Mutants of a nanobody against an HPt domain-containing protein from Clostridia

The target is an HPt (histidine-containing phosphotransfer) domain-containing protein from Clostridia; the sequence used may be one domain of a longer protein. Domains of this family pass phosphoryl groups along bacterial signalling pathways by way of a histidine. Everything said here about structure or binding comes from computer prediction, and nothing has been measured.

Target sequence: MADKVYVDSDLKALIPKFLENRKEEIVKARTLLKENNFSELAELGHAIKGTGGGYGFNFVTELGAKIEKAAKNEDQDEIKDLVKRLEEHLENAEIIYD

The binder is a nanobody, a single antibody domain with three variable loops, CDR1 to CDR3, on a conserved framework. Its residues are numbered straight along the chain, not by an antibody scheme.

Starting nanobody: QVQLVESGGGLVQAGGSLRLSCAASGYTDSIILIGWFRQAPGKEREGVAAMTPDGGSPLYADSVKGRFTISRDKGKNTVYLQMDSLKPEDTATYYCAARGSKPTSPRKPQWGQGTQVTVSS

Predicted complex (target, then binder):
Amino acid sequence: MADKVYVDSDLKALIPKFLENRKEEIVKARTLLKENNFSELAELGHAIKGTGGGYGFNFVTELGAKIEKAAKNEDQDEIKDLVKRLEEHLENAEIIYD
Amino acid sequence: QVQLVESGGGLVQAGGSLRLSCAASGYTDSIILIGWFRQAPGKEREGVAAMTPDGGSPLYADSVKGRFTISRDKGKNTVYLQMDSLKPEDTATYYCAARGSKPTSPRKPQWGQGTQVTVSS
């Protein structure tokens, strides 16, 4: 299913940086996962969850919440999968400004 | 309902600084994004900076990055825009706006009345 993301047109100038920051968080998440740093992974998941919805990226919020929960359970495999899904969503999202 | 009141605008020389304030009141618990926007004469309104209510991960338009800083007072419902190294191109009416929770099918953002910033060369 194509991931359509509806973004307020007034936010358009901020979206390139929003996406860049999410990509940096993916890199950070993979580093933290290699270090088994679940405490920082939970904090990162919490930040991702809090950021997505305001810009119209509701799936980012959902994935952030799941990453936070998986980190609290120290579930490495789930975190790896969730980070991959976040990366795929960002690469494949069709942004519609309304 | 959320009410937003901007202040701190004015006339300033190029290279100068201003600090804008946005006082939020009313049902502020529903805010999930708050930001600053500007509209110059004859131009479309554009987002300048935004942040989540907890203050995490502020974003900036490329045109102001490194010169403007958005921040909030954690004890108060006040958001600031520190504007440094101002250029004539920054001349605009600056608006504070807040976006509410998505699950309640929120209306378009709530807007303040705006504050004028004029940067002379």

The starting design sits mainly on helical parts of the target, with CDR1 over the glycine-rich stretch that ends in target Y55. Binder L33 rests against target L11, G54 and Y55, and its neighbour I32 lies on G54. In CDR2, L59 reaches target K17, F18 and Y55. The framework takes part as well: F37 covers target D10 and L11, W111 also lies against D10, R45 forms a salt bridge with D10, and the backbone of G47 hydrogen-bonds to the backbone of D10. In CDR3, R99 lies on G54. One less comfortable feature is binder K65, which sits close to target K17 with the same charge.

The first mutant carries L59F in CDR2 and P109M in CDR3. It ranks worse than the starting design, which remains the best design so far. L59 touches target K17, F18 and Y55; F59 touches L14 and K17 instead. P109 only skims D8, whereas M109 lies on D10 and L11 and its backbone hydrogen-bonds to D8. Meanwhile F37 loses D10 and L11, and G47 loses its backbone bond to D10. The new contacts probably do not repay the lost framework ones, but the pair cannot be split into separate effects.

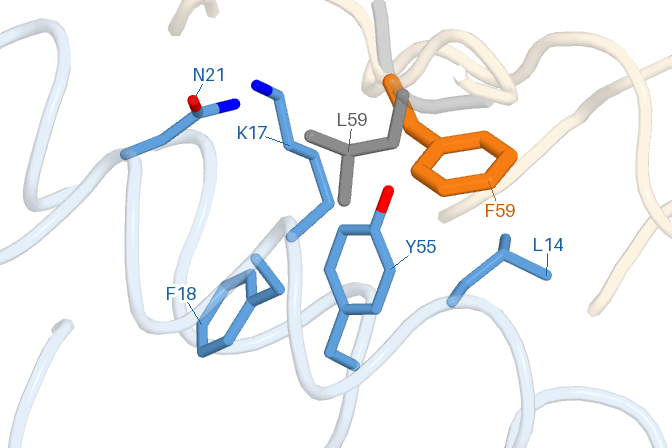
Close-up of L59F with target residues L14, K17, F18, N21 and Y55; the old side chain is gray, the new one orange and the target blue. Each close-up shows one of several predicted models, with close polar atoms joined by dashes; some don't hold up in repeat predictions, and the text doesn't count them.

The next mutant combines L33W in CDR1 with R99K in CDR3. It is predicted to be neutral, and neither mutation is kept. W33 still reaches target L11 and Y55 but trades G54 for D8. K99 leaves G54 and forms a salt bridge with D8, a natural match of opposite charges. The gains and losses may simply offset each other. A large aromatic side chain at 33 at least appears tolerable in this combination.

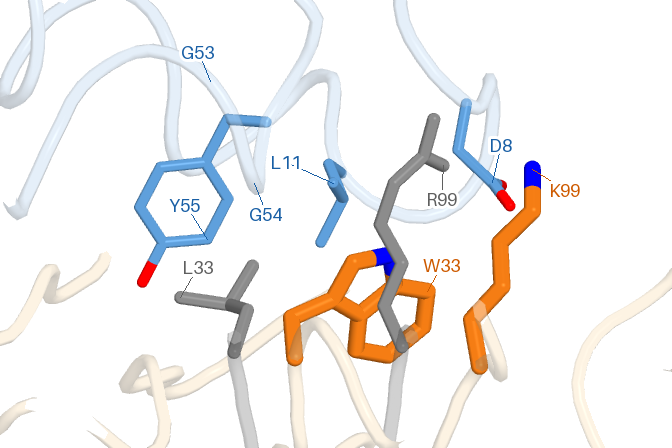
Close-up of L33W and R99K with target residues D8, L11, G53, G54 and Y55.

Now P109L is tried alone in CDR3. This mutant is a better predicted binder than the starting design, so L109 is carried forward in the best design so far. The original proline only skims target D8, while the leucine lies firmly against it. R99 also gains a hydrogen bond from its side chain to the backbone of G53. A likely reason for the gain is that leucine's larger, more flexible side chain fills more of the space beside D8. Because this is a single mutation, the benefit belongs to it.

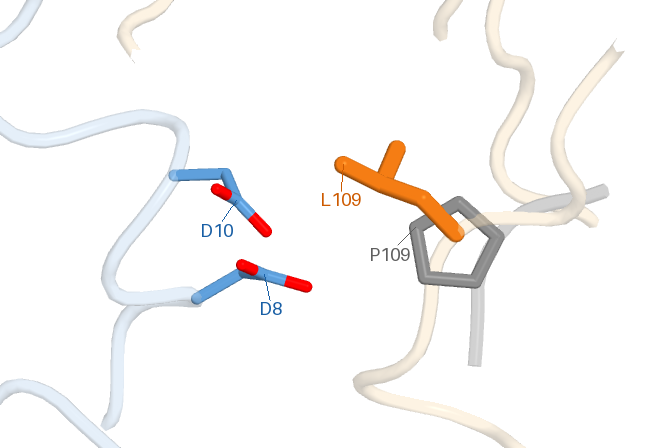
Close-up of P109L with target residues D8 and D10.

With L109 in place, G55S is tested in CDR2. The mutant is expected to bind about as well as its parent, and G55 stays. The glycine makes slight contact with target A47, G50 and T51; the serine makes equally slight contact with H46, A47 and T51. Nearby, T52 comes to rest on T51. Serine's small polar side chain seems to fit here, but by itself it adds no firm contact of its own, which is consistent with the flat result.

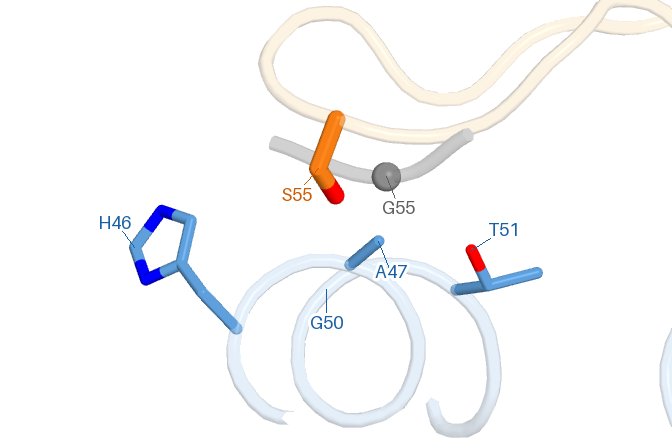
Close-up of G55S with target residues H46, A47, G50 and T51.

I32K places a charged side chain in CDR1. The mutant ranks worse, and I32 is retained. Isoleucine lies against target G54, whereas lysine makes only passing contact with it. The probable cost is a greasy contact given up for a charge that finds no acidic partner in the predicted interface.

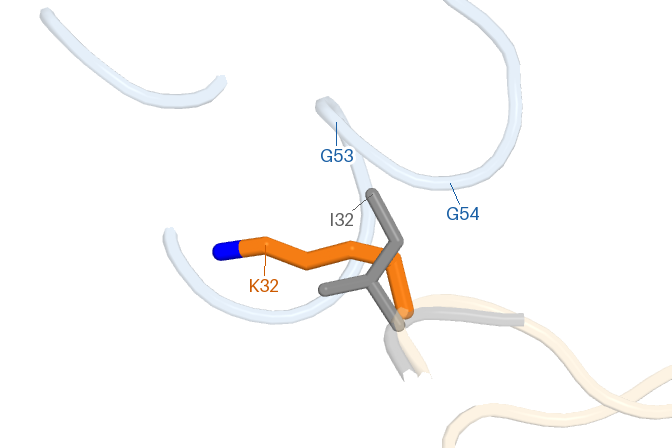
Close-up of I32K with target residues G53 and G54.

Three CDR2 mutations come next: A50P, T52A and G56S. Together they are predicted to be deleterious, and none is carried forward. P50 lies more firmly on target L14 than A50 does, but A52 keeps only a light touch on G50 where T52 also reaches T51 and Y55. G56 loses its backbone hydrogen bond to T51 when it becomes serine. Elsewhere, I32 gains G53, S57 gains a hydrogen bond to T51 and K108 gains D8, while L33 loses L11 and G47 loses its backbone bond to D10. The lost contacts probably outweigh the new ones, though the result does not show which mutation is responsible.

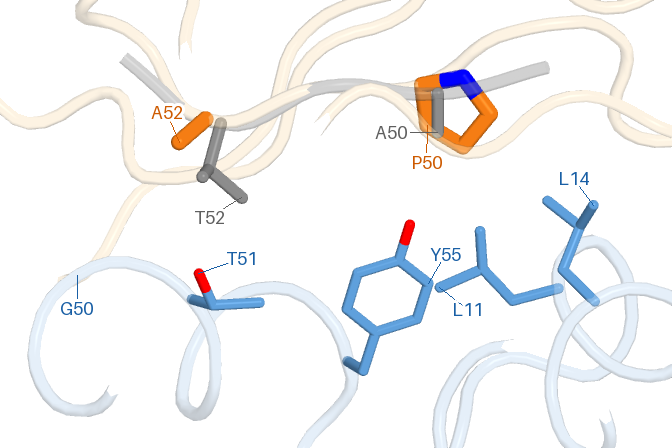
Close-up of A50P and T52A with target residues L11, L14, G50, T51 and Y55.

The following mutant joins D54G and G56W in CDR2 with P106K in CDR3. It is expected to be a stronger binder, and all three mutations enter the best design so far. D54 only grazes target H46; G54 of the binder makes light contact with H46, A47 and G50. W56 touches nothing steadily and gives up the backbone hydrogen bond that G56 makes to T51. K106, like the proline before it, has no steady partner. T52 now rests on Y55, while R99 loses its hydrogen bond to the backbone of G53. These contacts do not clearly explain the improvement, and credit cannot be divided among the three.

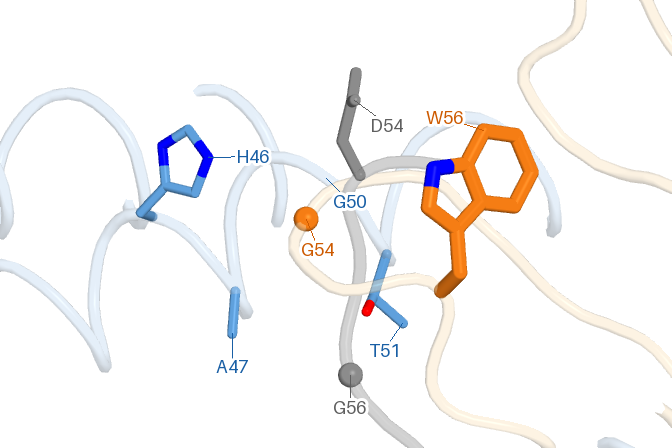
Close-up of D54G and G56W with target residues H46, A47, G50 and T51.

On this new background, L33I in CDR1 is combined with T52V and P53N in CDR2. The mutant ranks far worse and is set aside. Surprisingly, I33 touches the same target residues as L33: L11, G54 and Y55. V52 keeps Y55 and adds T51, while N53 retains only slight contact with G50, losing A47 and T51. R99 moves off G54 and bonds to the backbone of G53, K108 bonds to the backbone of D98, and the backbone of L109 bonds to D8. The contact list does not account for so large a drop, nor does it say which mutation causes it.

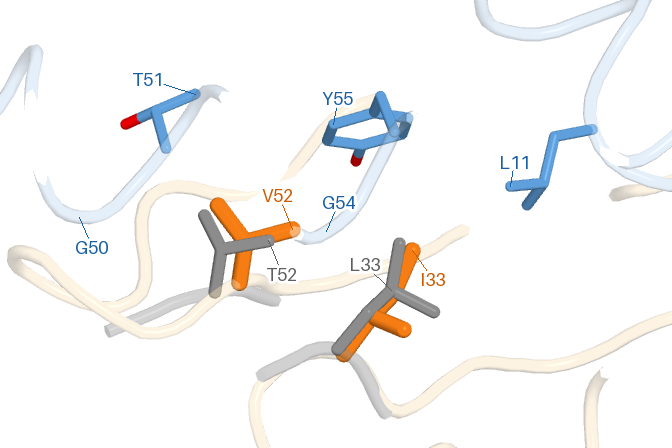
Close-up of L33I and T52V with target residues L11, G50, T51, G54 and Y55.

Another mutant brings together T52N and P53H in CDR2 and R107F in CDR3. It is a much poorer predicted binder, and all three original residues stay. N52 hydrogen-bonds to target T51 and lies against it, but no longer reaches Y55. H53 has no steady contact, whereas P53 lightly touches A47, G50 and T51. R107 forms a salt bridge with D98 that F107, being uncharged, cannot make. Losing that charge pair may contribute, but the three effects are not separated.

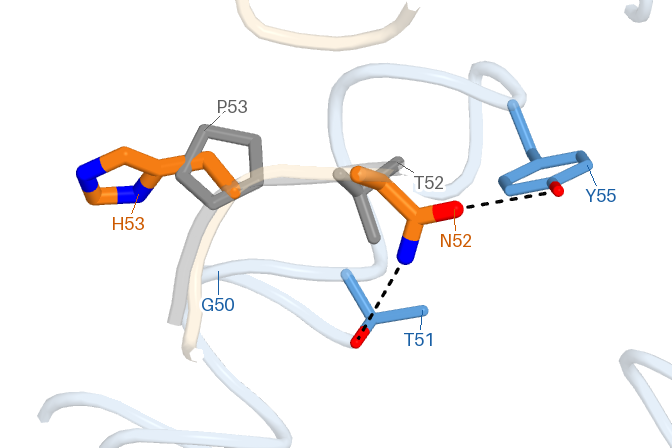
Close-up of T52N and P53H with target residues G50, T51 and Y55.

K108P is then tried alone in CDR3. It is predicted to be neutral, and K108 is kept. Neither the lysine nor the proline has a steady contact with the target, so an unchanged ranking is unsurprising.

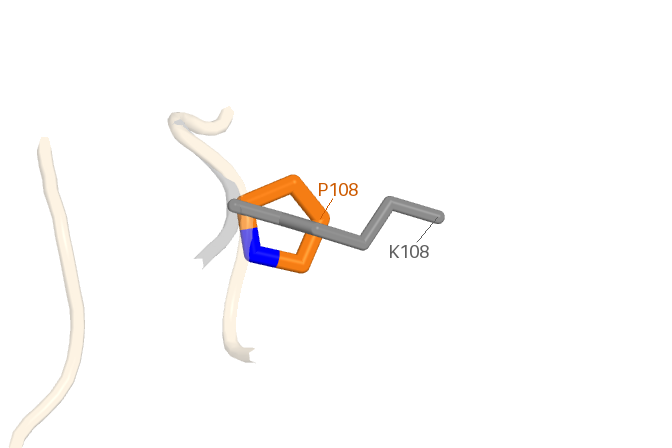
Close-up of K108P, where no target residue is close enough to be drawn.

Next come T52S and P58L, both in CDR2. This mutant is expected to be a far weaker binder, and neither mutation is retained. S52 makes only light contact with target G50 and T51 and loses the hold that T52 has on Y55. L58 merely brushes N21, where P58 touches nothing steadily. Serine lacks threonine's methyl group, so a smaller greasy surface at 52 may be part of the problem; the share due to L58 is unknown.

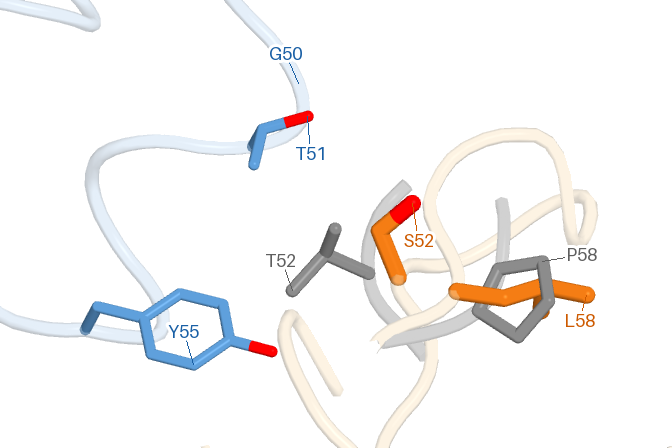
Close-up of T52S and P58L with target residues G50, T51 and Y55.

L33Y, R107P and L109Y change CDR1 and CDR3 together. The mutant ranks far worse, and the best design so far is unchanged. Before the change, L33 covers target L11, G54 and Y55, R107 pairs with D98, and L109 lies on D8. Afterwards the prediction does not settle on a trustworthy placement, so the new contacts cannot be read. Proline at 107 certainly removes the charge that pairs with D98, but the blame cannot be assigned to one mutation.

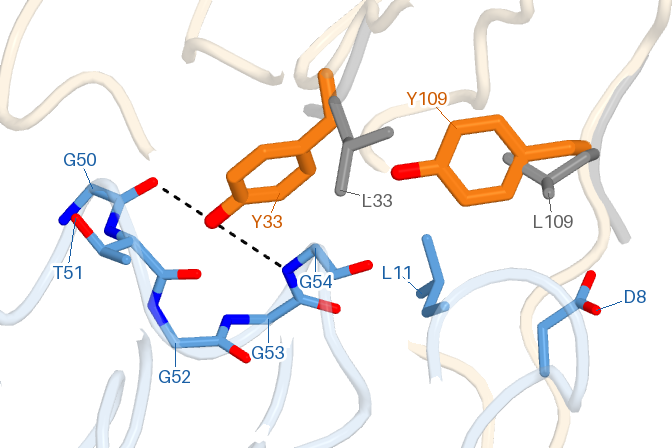
Close-up of L33Y and L109Y with target residues D8, L11, G50, T51, G52, G53 and G54.

Two tyrosines follow: L59Y in CDR2 and R99Y in CDR3. Together they are predicted to be strongly deleterious, and both are dropped. L59 normally rests on target K17, F18 and Y55, and R99 lies on G54 while hydrogen-bonding to its backbone. The placement of this mutant is also too uncertain to interpret. Tyrosine brings a bulky ring and a polar hydroxyl to a greasy position at 59, which may fit poorly, but R99Y could equally be at fault.

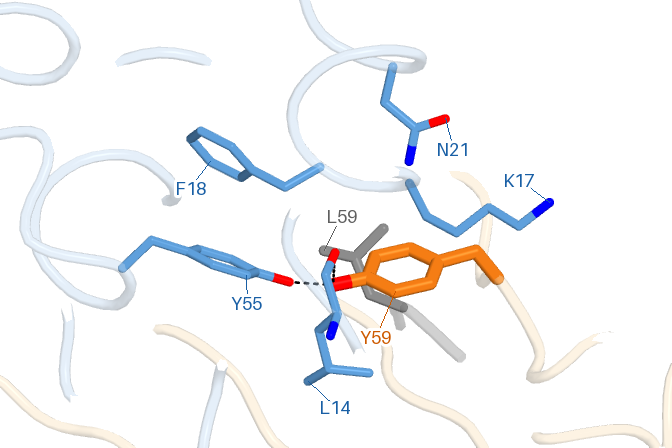
Close-up of L59Y with target residues L14, K17, F18, N21 and Y55.

L33V tests CDR1 position 33 on its own. The mutant is a poorer predicted binder, and L33 stays. Valine keeps target G54 but loses L11 and Y55. R99 leaves G54 and bonds to the backbone of G53, and K108 bonds to the backbone of D98. Valine is shorter than leucine, so it probably fails to fill the space between L11 and Y55.

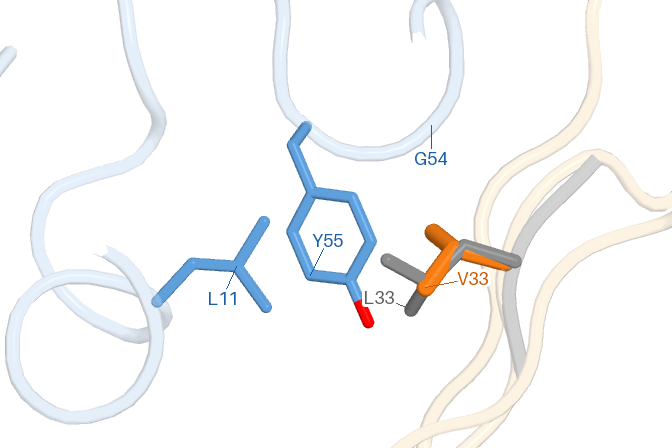
Close-up of L33V with target residues L11, G54 and Y55.

G55S returns, this time alongside S57E, also in CDR2. The mutant ranks better, and both mutations join the best design so far. S55 now rests on target A47 and hydrogen-bonds to T51, where G55 has no steady contact. E57 hydrogen-bonds to N21 and forms a salt bridge with R22, although it also sits near E25, which carries the same charge. R99 loses its contact with G54. The new salt bridge is a plausible source of the gain. G55S alone is neutral on an earlier background, which points towards S57E without proving it.

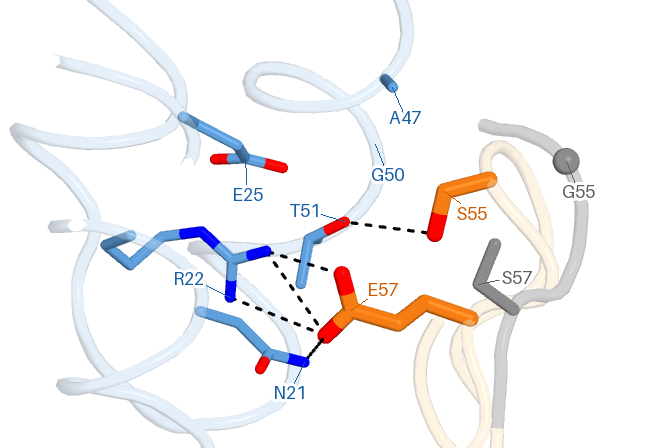
Close-up of S57E and G55S with target residues N21, R22, E25, A47, G50 and T51.

I32F puts an aromatic ring in CDR1. It is predicted to be deleterious, and I32 remains. Isoleucine lies against target G54; phenylalanine only skims G53 and G54. The larger, flat ring probably suits this small glycine surface less well than the compact isoleucine.

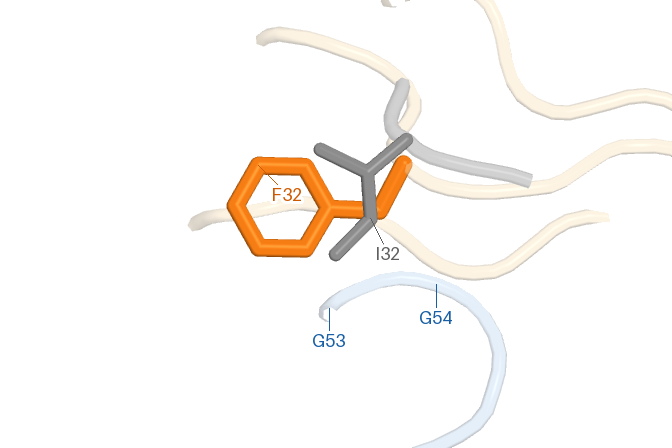
Close-up of I32F with target residues G53 and G54.

The next mutant carries W56G and P58I in CDR2 with K108P in CDR3. It ranks about the same as its parent, and none of the three is adopted. None of these positions has a steady target contact before or after the change. T52 loses T51 and Y55, while R99 regains G54, an exchange that may balance out. The result also suggests that W56 is not essential in this setting.

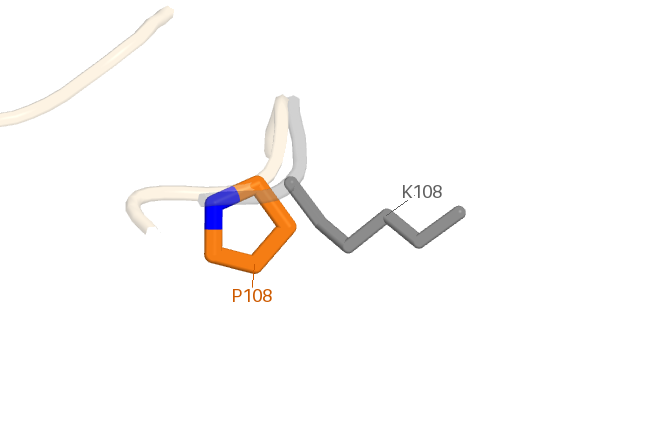
Close-up of K108P, where no target residue is close enough to be drawn.

That is the last mutant. The overall best is the one carrying G55S and S57E on top of P109L, D54G, G56W and P106K. It is predicted to be a far better binder than the starting design, and its modelled interface is confident.

Final nanobody: QVQLVESGGGLVQAGGSLRLSCAASGYTDSIILIGWFRQAPGKEREGVAAMTPGSWEPLYADSVKGRFTISRDKGKNTVYLQMDSLKPEDTATYYCAARGSKPTSKRKLQWGQGTQVTVSS

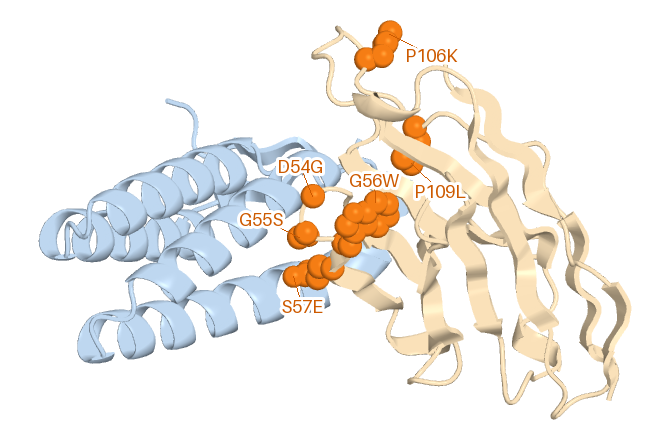
The whole final complex, with the target pale blue, the binder pale orange and the side chains that differ from the start shown as orange spheres.

What does this target want from a binder? The predictions favor a greasy core in CDR1. At 33, leucine covers target L11, G54 and Y55; valine alone is worse, while tryptophan is tolerated together with R99K. At 32, isoleucine suits G54 better than either lysine or phenylalanine. At 59, leucine is the safest choice against K17, F18 and Y55, since both aromatic replacements appear in losing mutants, though never alone.

Around this core, charge and polarity need partners. Binder R45 pairs with target D10, beside the framework contacts of F37, G47 and W111, which are worth preserving. A glutamate at 57 can pair with R22 and reach N21, and serine at 55 can bond to T51; their joint gain is clearer than either one's share. Leucine at 109 is favored beside D8. Threonine at 52, touching T51 and Y55, is best left alone: alanine, valine, asparagine and serine all occur in losing combinations, even where some contacts survive. R107 also deserves caution, because both mutants that remove its charge rank far worse, again with other changes present.

Position 108 has freedom, as proline there is neutral. The gain from G54, W56 and K106 belongs to the group, and W56 looks dispensable. The main things to avoid are an unpaired charge on the glycine surface, a side chain too short to bridge L11 and Y55, and any change that pulls the framework away from D10.